The starting design is a nanobody that rests against a helical site on the arthropod protein still life, isoform SIF type 1. The target sequence may cover just one domain of that protein.

Target: MSATASIALVQLLSPGIGVKTGTLHLLQEEIFRLEKEIESDFKMKHMAELQLTVVADAESKEQLNNQISQYEENMERLHCEQFRLRCYMSSLQSGELPNPKVSGLV

Starting nanobody: QVQLQESGGGLVQAGGSLRLSCAASGTSISINNMGWYRQAPGKEREFVATISTRGSTKYADSVKGRFTISRDNAKNTVYLQMNSLKPEDTAVYYCAVNLLADGPPVYWGQGTQVTVSS

The predicted pose of the binder on its target:
């Protein structure tokens, strides 16, 4: 899902001049979508943490700890992607090109 | 937030096949346990199949050997292939996200109707 949305966004960013306003709008929408996905993963992690306090068996505890780790890892990935998009958006608004190491889009 | 949209239901003759799809948004199916459930008229919702984050599958006895759950992480979509359909399989089928592979769902889809005629 996130990779598919990032590919479509990159395709829209390929030309430079004349589409800057539309590009900013698409970046804002993708940043918002990522924010909502992060919120959902956080809620799922929180539910797993609550469930961890009430299950007694080792197998369920192991499953829940694995789920929590996966949500944490996914949220880290989403935060990194959102940061890259925010840096790119800031560069477009200032007229500077994004730093390749930060944006990942170049 | 998490949204699950089922499709692929319909009317089919006994012995036929259908493939249900569940497109997820707001979360990645690759890190979630996913399941299919069904509810026949006047009955309680019952378990059909689950697929764990590691790809392990589990089925209700009534559908073993006839139904197959699978997923496509790139499309963020879960599938239920239903073969050798019987009138008893007539139900609304729901996609679900489970916190534990064997636990109750925490998110549900809207459902898709499957009707098997004799």
């Amino acid at each position: 899902m996130s990779a598919t949305a990032s590919i479509a966004l990159v395709q829209l960013l390929s030309p430079g001049i004349g589409v800057k306003t539309g590009t900013l709008h698409l970046l804002q929408e993708e940043i918002f979508r990522l924010e909502k996905e992060i919120e959902s993963d956080f809620k799922m992690k929180h539910m797993a943490e609550l469930q961890l306090t009430v299950v007694a068996d080792a197998e369920s505890k192991e499953q829940l700890n694995n789920q929590i780790s996966q949500y944490e890892e996914n949220m880290e990935r989403l935060h990194c992607e959102q940061f890259r998009l925010r840096c790119y958006m800031s560069s477009l608004q200032s007229g500077e090109l994004p730093n390749p190491k930060v944006s990942g889009l170049v | 937030q998490v949204q699950l949209q089922e499709s692929g239901g319909g009317l089919v003759q006994a012995g036929g096949s259908l493939r249900l799809s569940c497109a997820a948004s707001g979360t990645s199916i690759s890190i979630n346990n996913m399941g299919w459930y069904r509810q026949a008229p006047g009955k309680e919702r019952e378990f059909v199949a689950t697929i764990s984050t590691r790809g392990s599958t589990k089925y209700a006895d009534s559908v073993k050997g006839r139904f197959t759950i699978s997923r496509d992480n790139a499309k963020n979509t879960v599938y239920l292939q239903m073969n050798s359909l019987k009138p008893e399989d007539t139900a609304v089928y729901y996609c679900a996200v489970n916190l534990l592979a064997d636990g109750p769902p925490v998110y549900w889809g809207q459902g898709t109707q499957v009707t098997v005629s004799s």

Residues are numbered sequentially along each chain, with no antibody numbering scheme. Two of the binder's loops make the main contacts. In CDR1, I31 lies against the target's Y71 and N74 and hydrogen bonds through its backbone to Q67, while N32 hydrogen bonds to Y71. In CDR3, L99, V106 and Y107 cover a greasy patch formed by the target's M44, M47 and A48. Binder L100 meets target S60, Q63 and L64, and the backbone of binder A101 bonds to Q63.

All structures and binding effects here are predicted by computation, and none is measured. Each round makes its swaps on the running best, initially the starting design, and is compared with it.

## Round 1: S28M/L99P

With S28M/L99P, predicted binding weakens sharply. Binder S28 only grazes the target's E37, whereas L99 sits on M47 and A48. Proline shortens that hydrophobic reach and constrains the backbone, so it is the likelier culprit. The variant cannot be placed reliably on the target, however, which leaves its contacts unknown.

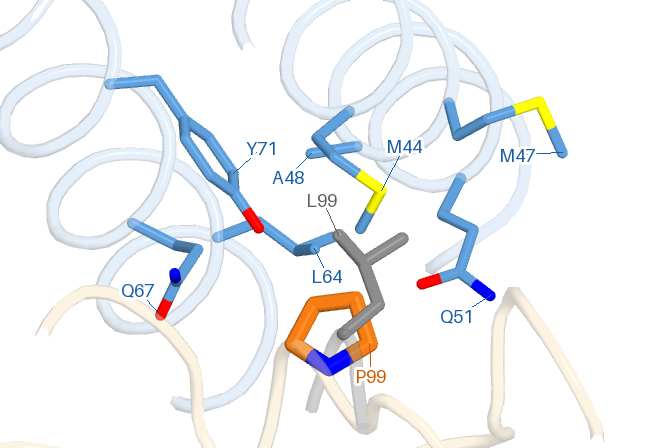
L99P near target M47, A48 and Y71, with the old side chain in gray, the new one in orange and target residues in blue. Throughout, dashed lines are the polar contacts of just the one model drawn; a bond that most other predictions lack is treated as absent in the text.

## Round 2: I31N/N98I

The I31N/N98I variant looks, in the model, like a much worse binder than the running best. No dependable pose emerges. Binder N98 has no stable target contact to lose, but asparagine at 31 puts a polar amide where isoleucine meets the target's Y71 ring, plausibly a poor exchange.

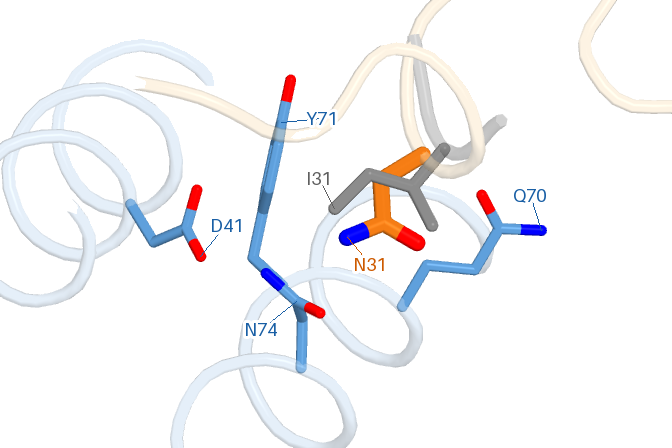
I31N beside target Q70, Y71 and N74.

## Round 3: I31F/L99Y

Here's the takeaway for I31F/L99Y: predicted binding deteriorates severely. Both swaps replace an aliphatic side chain with a larger ring, one by the target's Y71 and N74, the other by M47 and A48. Rings offer more surface but need room, and crowding may be why the variant's placement is uncertain.

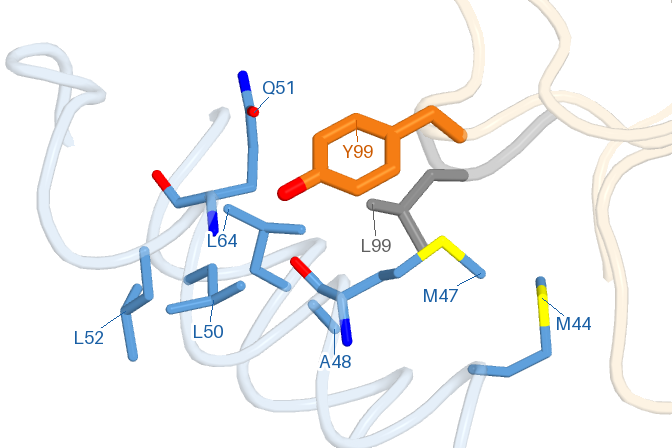
L99Y near target M44, M47 and A48, with the variant laid onto the earlier design's pose.

## Round 4: N32L/L100F

On the matter of N32L/L100F, computed binding suffers badly. Leucine's side chain cannot make the hydrogen bond that N32 forms with the target's Y71, and phenylalanine adds bulk beside S60, Q63 and L64. Either could be responsible, and there is no trustworthy pose to separate them.

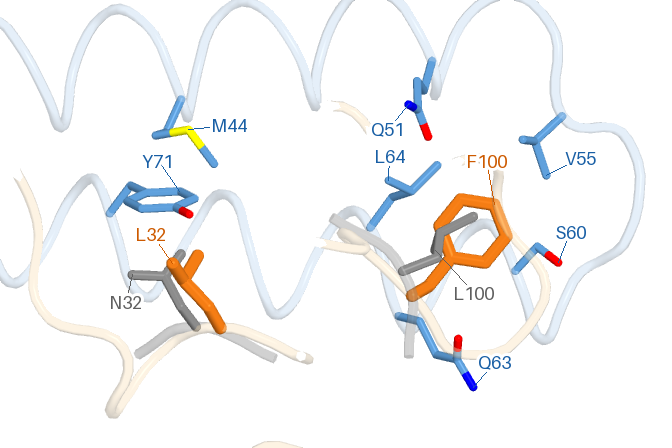
N32L and L100F among target S60, Q63, L64 and Y71.

## Round 5: R54F/Y107F

R54F/Y107F, applied to this binder, yields what is predicted to be a looser binder of the target. R54, in CDR2, only brushes the target's N66, and position 107 keeps a ring that could still meet M44 and M47. Losing a charge or a hydroxyl may matter, but the old contacts do not explain the drop and the new ones are unresolved.

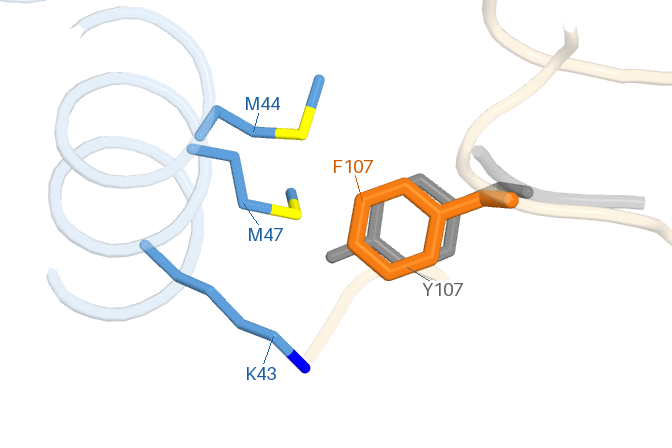
Y107F next to target K43, M44 and M47.

## Round 6: N98R/A101D

With N98R/A101D, predicted binding holds steady. Arginine at 98, like asparagine, finds no lasting partner on the target. D101 keeps the backbone hydrogen bond to the target's Q63 and adds another bond to the same residue. An exposed hydrogen bond often earns little because it replaces one to water, which may apply here. The swaps are not carried forward.

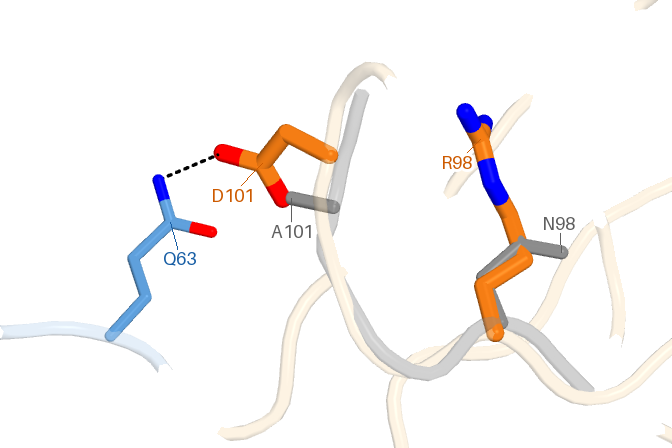
A101D and N98R, shown with target Q63.

## Round 7: T53I/Y107P

The T53I/Y107P variant is predicted to be a worse binder than the running best, and its position on the target is unclear. Binder T53 only skims the target's Q67 and Q70. Y107 has more to lose: methionine's flexible, sulfur-bearing side chain sits well against aromatic rings, and proline offers M44 and M47 no such surface.

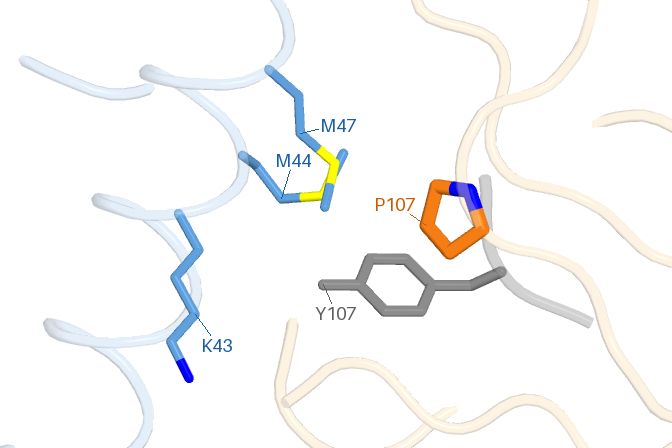
Y107P by target K43, M44 and M47.

## Round 8: L99F/L100R

Here's the takeaway for L99F/L100R: modelled binding deteriorates steeply, with no reliable pose. Position 99 gains a rigid ring by the target's M47 and A48, and position 100 a long, charged chain by L64. All three replacements of L99 so far accompany large losses, suggesting that leucine's shape matters, though each comes with a second swap.

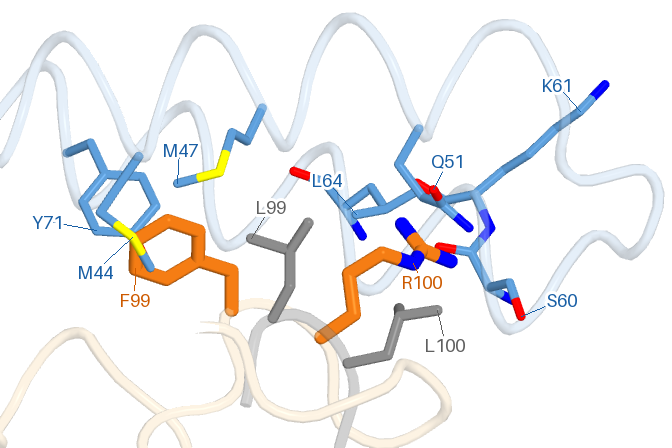
L99F and L100R near target M47, S60 and L64, with the variant laid onto the earlier design's pose.

## Round 9: I31F/L100I

On the matter of I31F/L100I, predicted binding suffers heavily, and the binder's placement is again in doubt. Isoleucine at 100 keeps leucine's size but branches closer to the backbone, which could alter its fit against the target's Q63 and L64. I31F now features in two large losses with different partners, hinting that a ring fits poorly beside Y71 and N74.

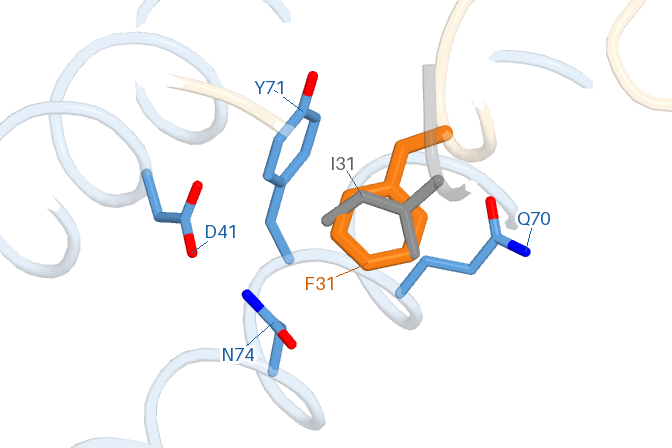
I31F alongside target Q70, Y71 and N74.

## Round 10: T27Y/T53S

T27Y/T53S, applied to this binder, is expected to yield a looser binder of the target. T27 grazes the target's E37 and D41, and the larger tyrosine makes only glancing contact with E37, S40 and M44. Serine at 53 loses threonine's faint touch on Q67 and Q70. A big side chain apparently finds no firm seat while a light contact disappears, though such small changes explain the drop only partly.

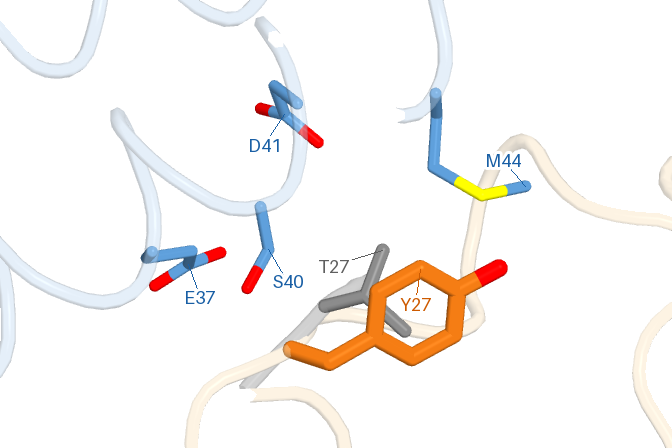
T27Y near target E37, S40, D41 and M44.

## Round 11: I31L/Y107K

With I31L/Y107K, computed binding weakens, and no convincing pose is found. Leucine keeps position 31 hydrophobic but presents a different shape to the target's Y71 and N74. Lysine at 107 trades a ring for a positive charge beside M44 and M47, which cannot pair with it. Both could contribute.

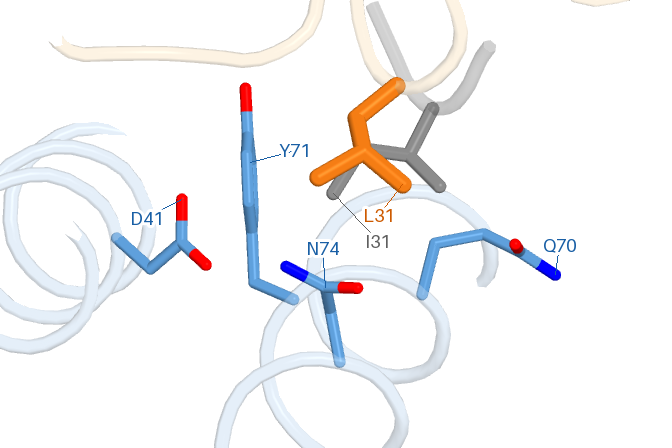
I31L beside target Q70, Y71 and N74.

## Round 12: I31Y/L100Q

The I31Y/L100Q variant looks, by prediction, like a far worse binder than the running best. Tyrosine brings another ring to the spot by the target's Y71 and N74, and glutamine puts a long polar chain by L64. The result fits a lack of room at 31, but with the pose undetermined, that remains an inference.

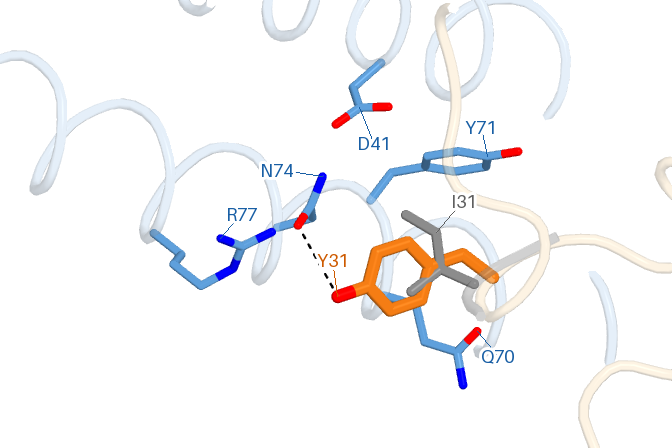
I31Y among target Y71, N74 and R77.

## Round 13: L100D/Y107R

Here's the takeaway for L100D/Y107R: predicted binding deteriorates greatly. Both swaps put charges at hydrophobic contacts, aspartate by the target's L64 and arginine by M44 and M47. Taking a charge out of water is costly without a counter-charge, a plausible explanation even though the new contacts cannot be trusted.

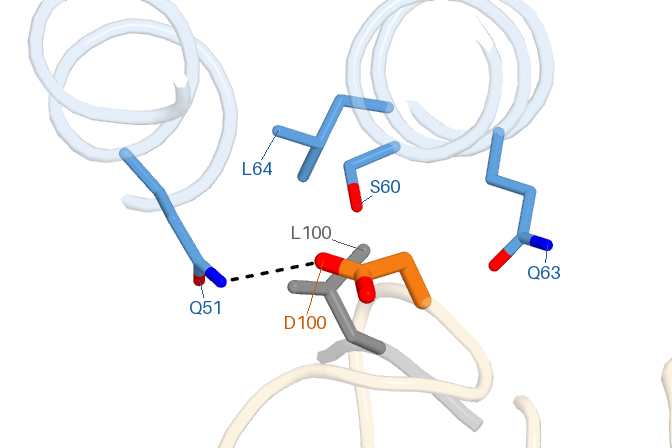
L100D near target S60, Q63 and L64.

## Round 14: G26V/A101Q

On the matter of G26V/A101Q, predicted binding improves. Glycine 26, in CDR1, hardly reaches the target's E37 and S40, whereas valine rests against K36, whose long hydrocarbon stem can suit a nonpolar neighbor. Q101 keeps the backbone bond to Q63. The added contact is at 26, but neither swap is tested alone, so the pair shares the credit. Both enter the running best.

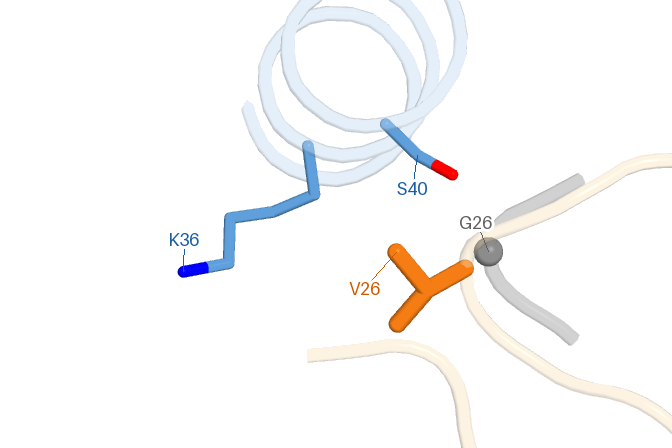
G26V with target K36 and S40.

## Round 15: T53Y/L100S

T53Y/L100S, applied to this binder, yields a predicted tighter binder of the target. Tyrosine turns threonine's faint touch into real contact with the target's Q70, a ring being a good surface for a glutamine to lie along. Serine at 100 gives up S60 but still meets Q63 and L64.

The interface also shifts elsewhere. Binder T27 gains contact with the target's M44 as V106 loses it, L99 reaches Y71, and N33 moves its hydrogen bond from Q63 to Q67. A small, neutral residue at 100 may let the loops settle, which would fit the losses seen with larger or charged replacements, but its effect cannot be separated from that of Y53. Both swaps are carried forward.

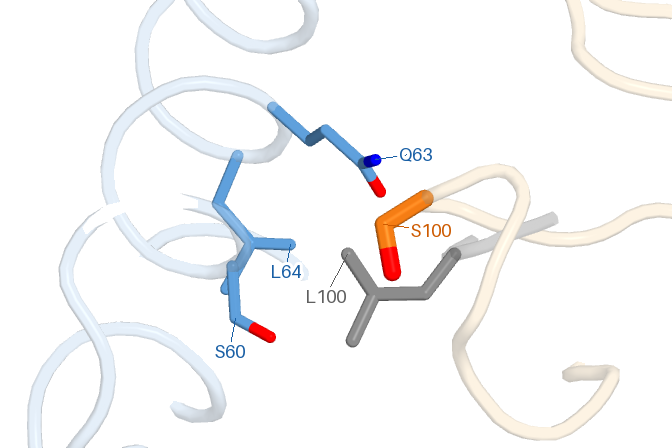
L100S beside target S60, Q63 and L64.

## Round 16: V26D/S30R

With V26D/S30R, modelled binding weakens drastically. S30 has no stable target contact, while arginine there lies against the target's Q70, bonds to it through the backbone and forms a salt bridge with E73. These attractive contacts belong to a different pose, however, in which position 26 loses K36. The new arrangement seems to give up more than it gains.

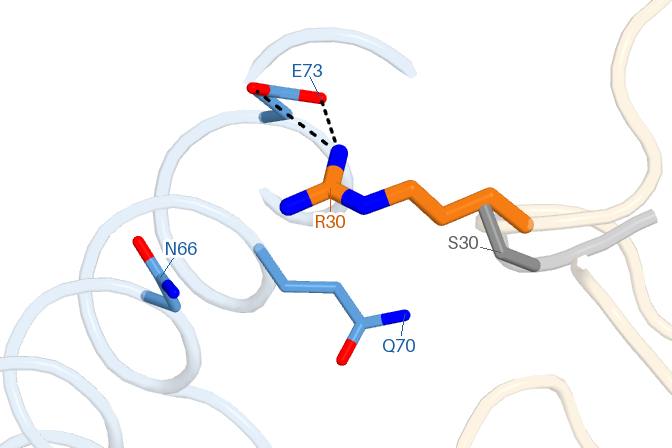
S30R with target N66, Q70 and E73, with the old binder laid onto the new pose.

## Round 17: V26D/I31V

The V26D/I31V variant looks, in the model, like neither a better nor a worse binder than the running best. D26 stays against the target's K36 this time, which points to S30R, alone or in combination, as the source of the previous loss. V31 keeps the backbone bond to Q67 and the contact with N74, trading Y71 for Q70. Valine branches near the backbone as isoleucine does, perhaps explaining why it is tolerated.

Elsewhere, binder T27 and S100 gain hydrogen bonds to target S40 and Q63, and Y53 reaches Q67. Meanwhile T27 loses M44, L99 loses Y71 and S100 loses L64. The changes appear to cancel, and the running best is unchanged.

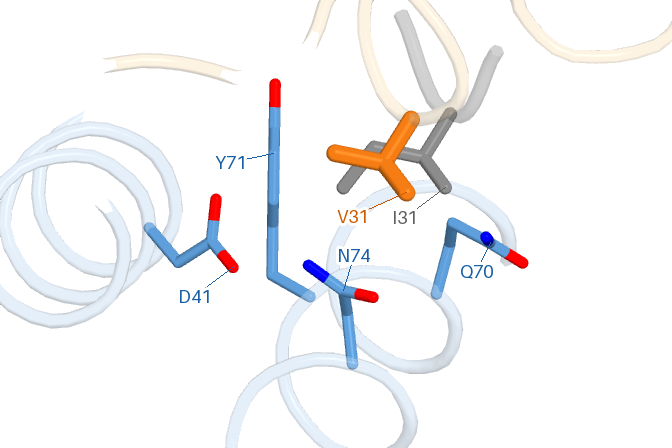
I31V near target Q70, Y71 and N74.

## Round 18: S28N/N33Y

Here's the takeaway for S28N/N33Y: predicted binding deteriorates markedly, falling far below the running best. Binder S28 only grazes the target's E37, but N33 hydrogen bonds to Q67. A bulky tyrosine is unlikely to reproduce that short link and may crowd it, although no dependable pose confirms this.

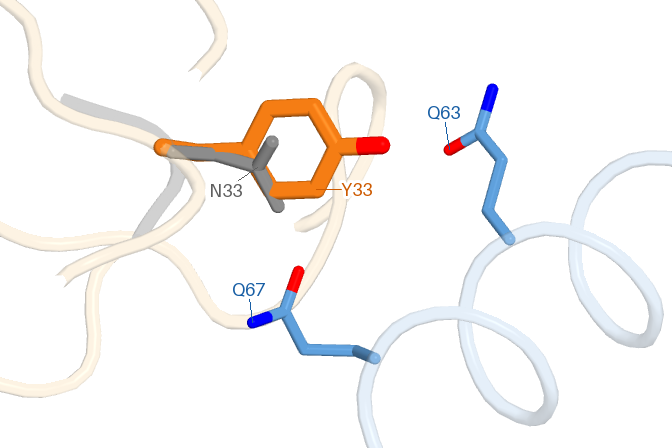
N33Y by target Q63 and Q67, with the variant laid onto the earlier design's pose.

## The best design and what the target wants

The overall best comes from round 15 and carries G26V/T53Y/L100S/A101Q. It is predicted to bind far better than the starting design, with a confidently modelled interface.

Final nanobody: QVQLQESGGGLVQAGGSLRLSCAASVTSISINNMGWYRQAPGKEREFVATISYRGSTKYADSVKGRFTISRDNAKNTVYLQMNSLKPEDTAVYYCAVNLSQDGPPVYWGQGTQVTVSS

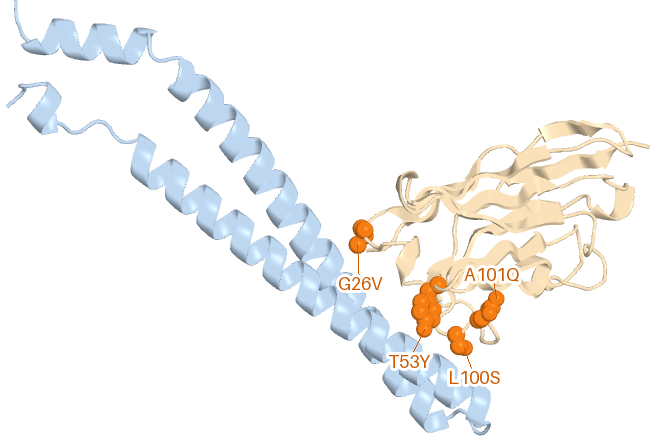
The final complex, with the target in pale blue, the binder in pale orange and the side chains that differ from the start as orange spheres.

Because every swap comes in a pair, preferences at single positions are inferences. The predictions favor keeping a hydrophobic center: binder L99 against target M44, M47, A48, Q51 and Y71, and Y107 across the two methionines, supported by V2, T27 and V106. They also favor a compact, beta-branched residue at 31, isoleucine or valine, and the asparagines at 32 and 33 that hydrogen bond to target Y71 and Q67.

Around that center, they favor valine at 26 against target K36, with aspartate apparently tolerated, tyrosine at 53 against Q70, and a small, neutral serine at 100 by Q63 and L64. Position 101 bonds to Q63 through its backbone and accepts several side chains, with glutamine in the best design. Binder D102 also bonds to Q63, though it sits near the like charge of target E59.

The predictions disfavor rings at 31, 33 and 99, proline at 99 or 107, bulky or charged replacements at 100, and positive charges against the methionines. They also warn against valuing a new salt bridge, such as that from binder R30 to target E73, when it comes with a different pose.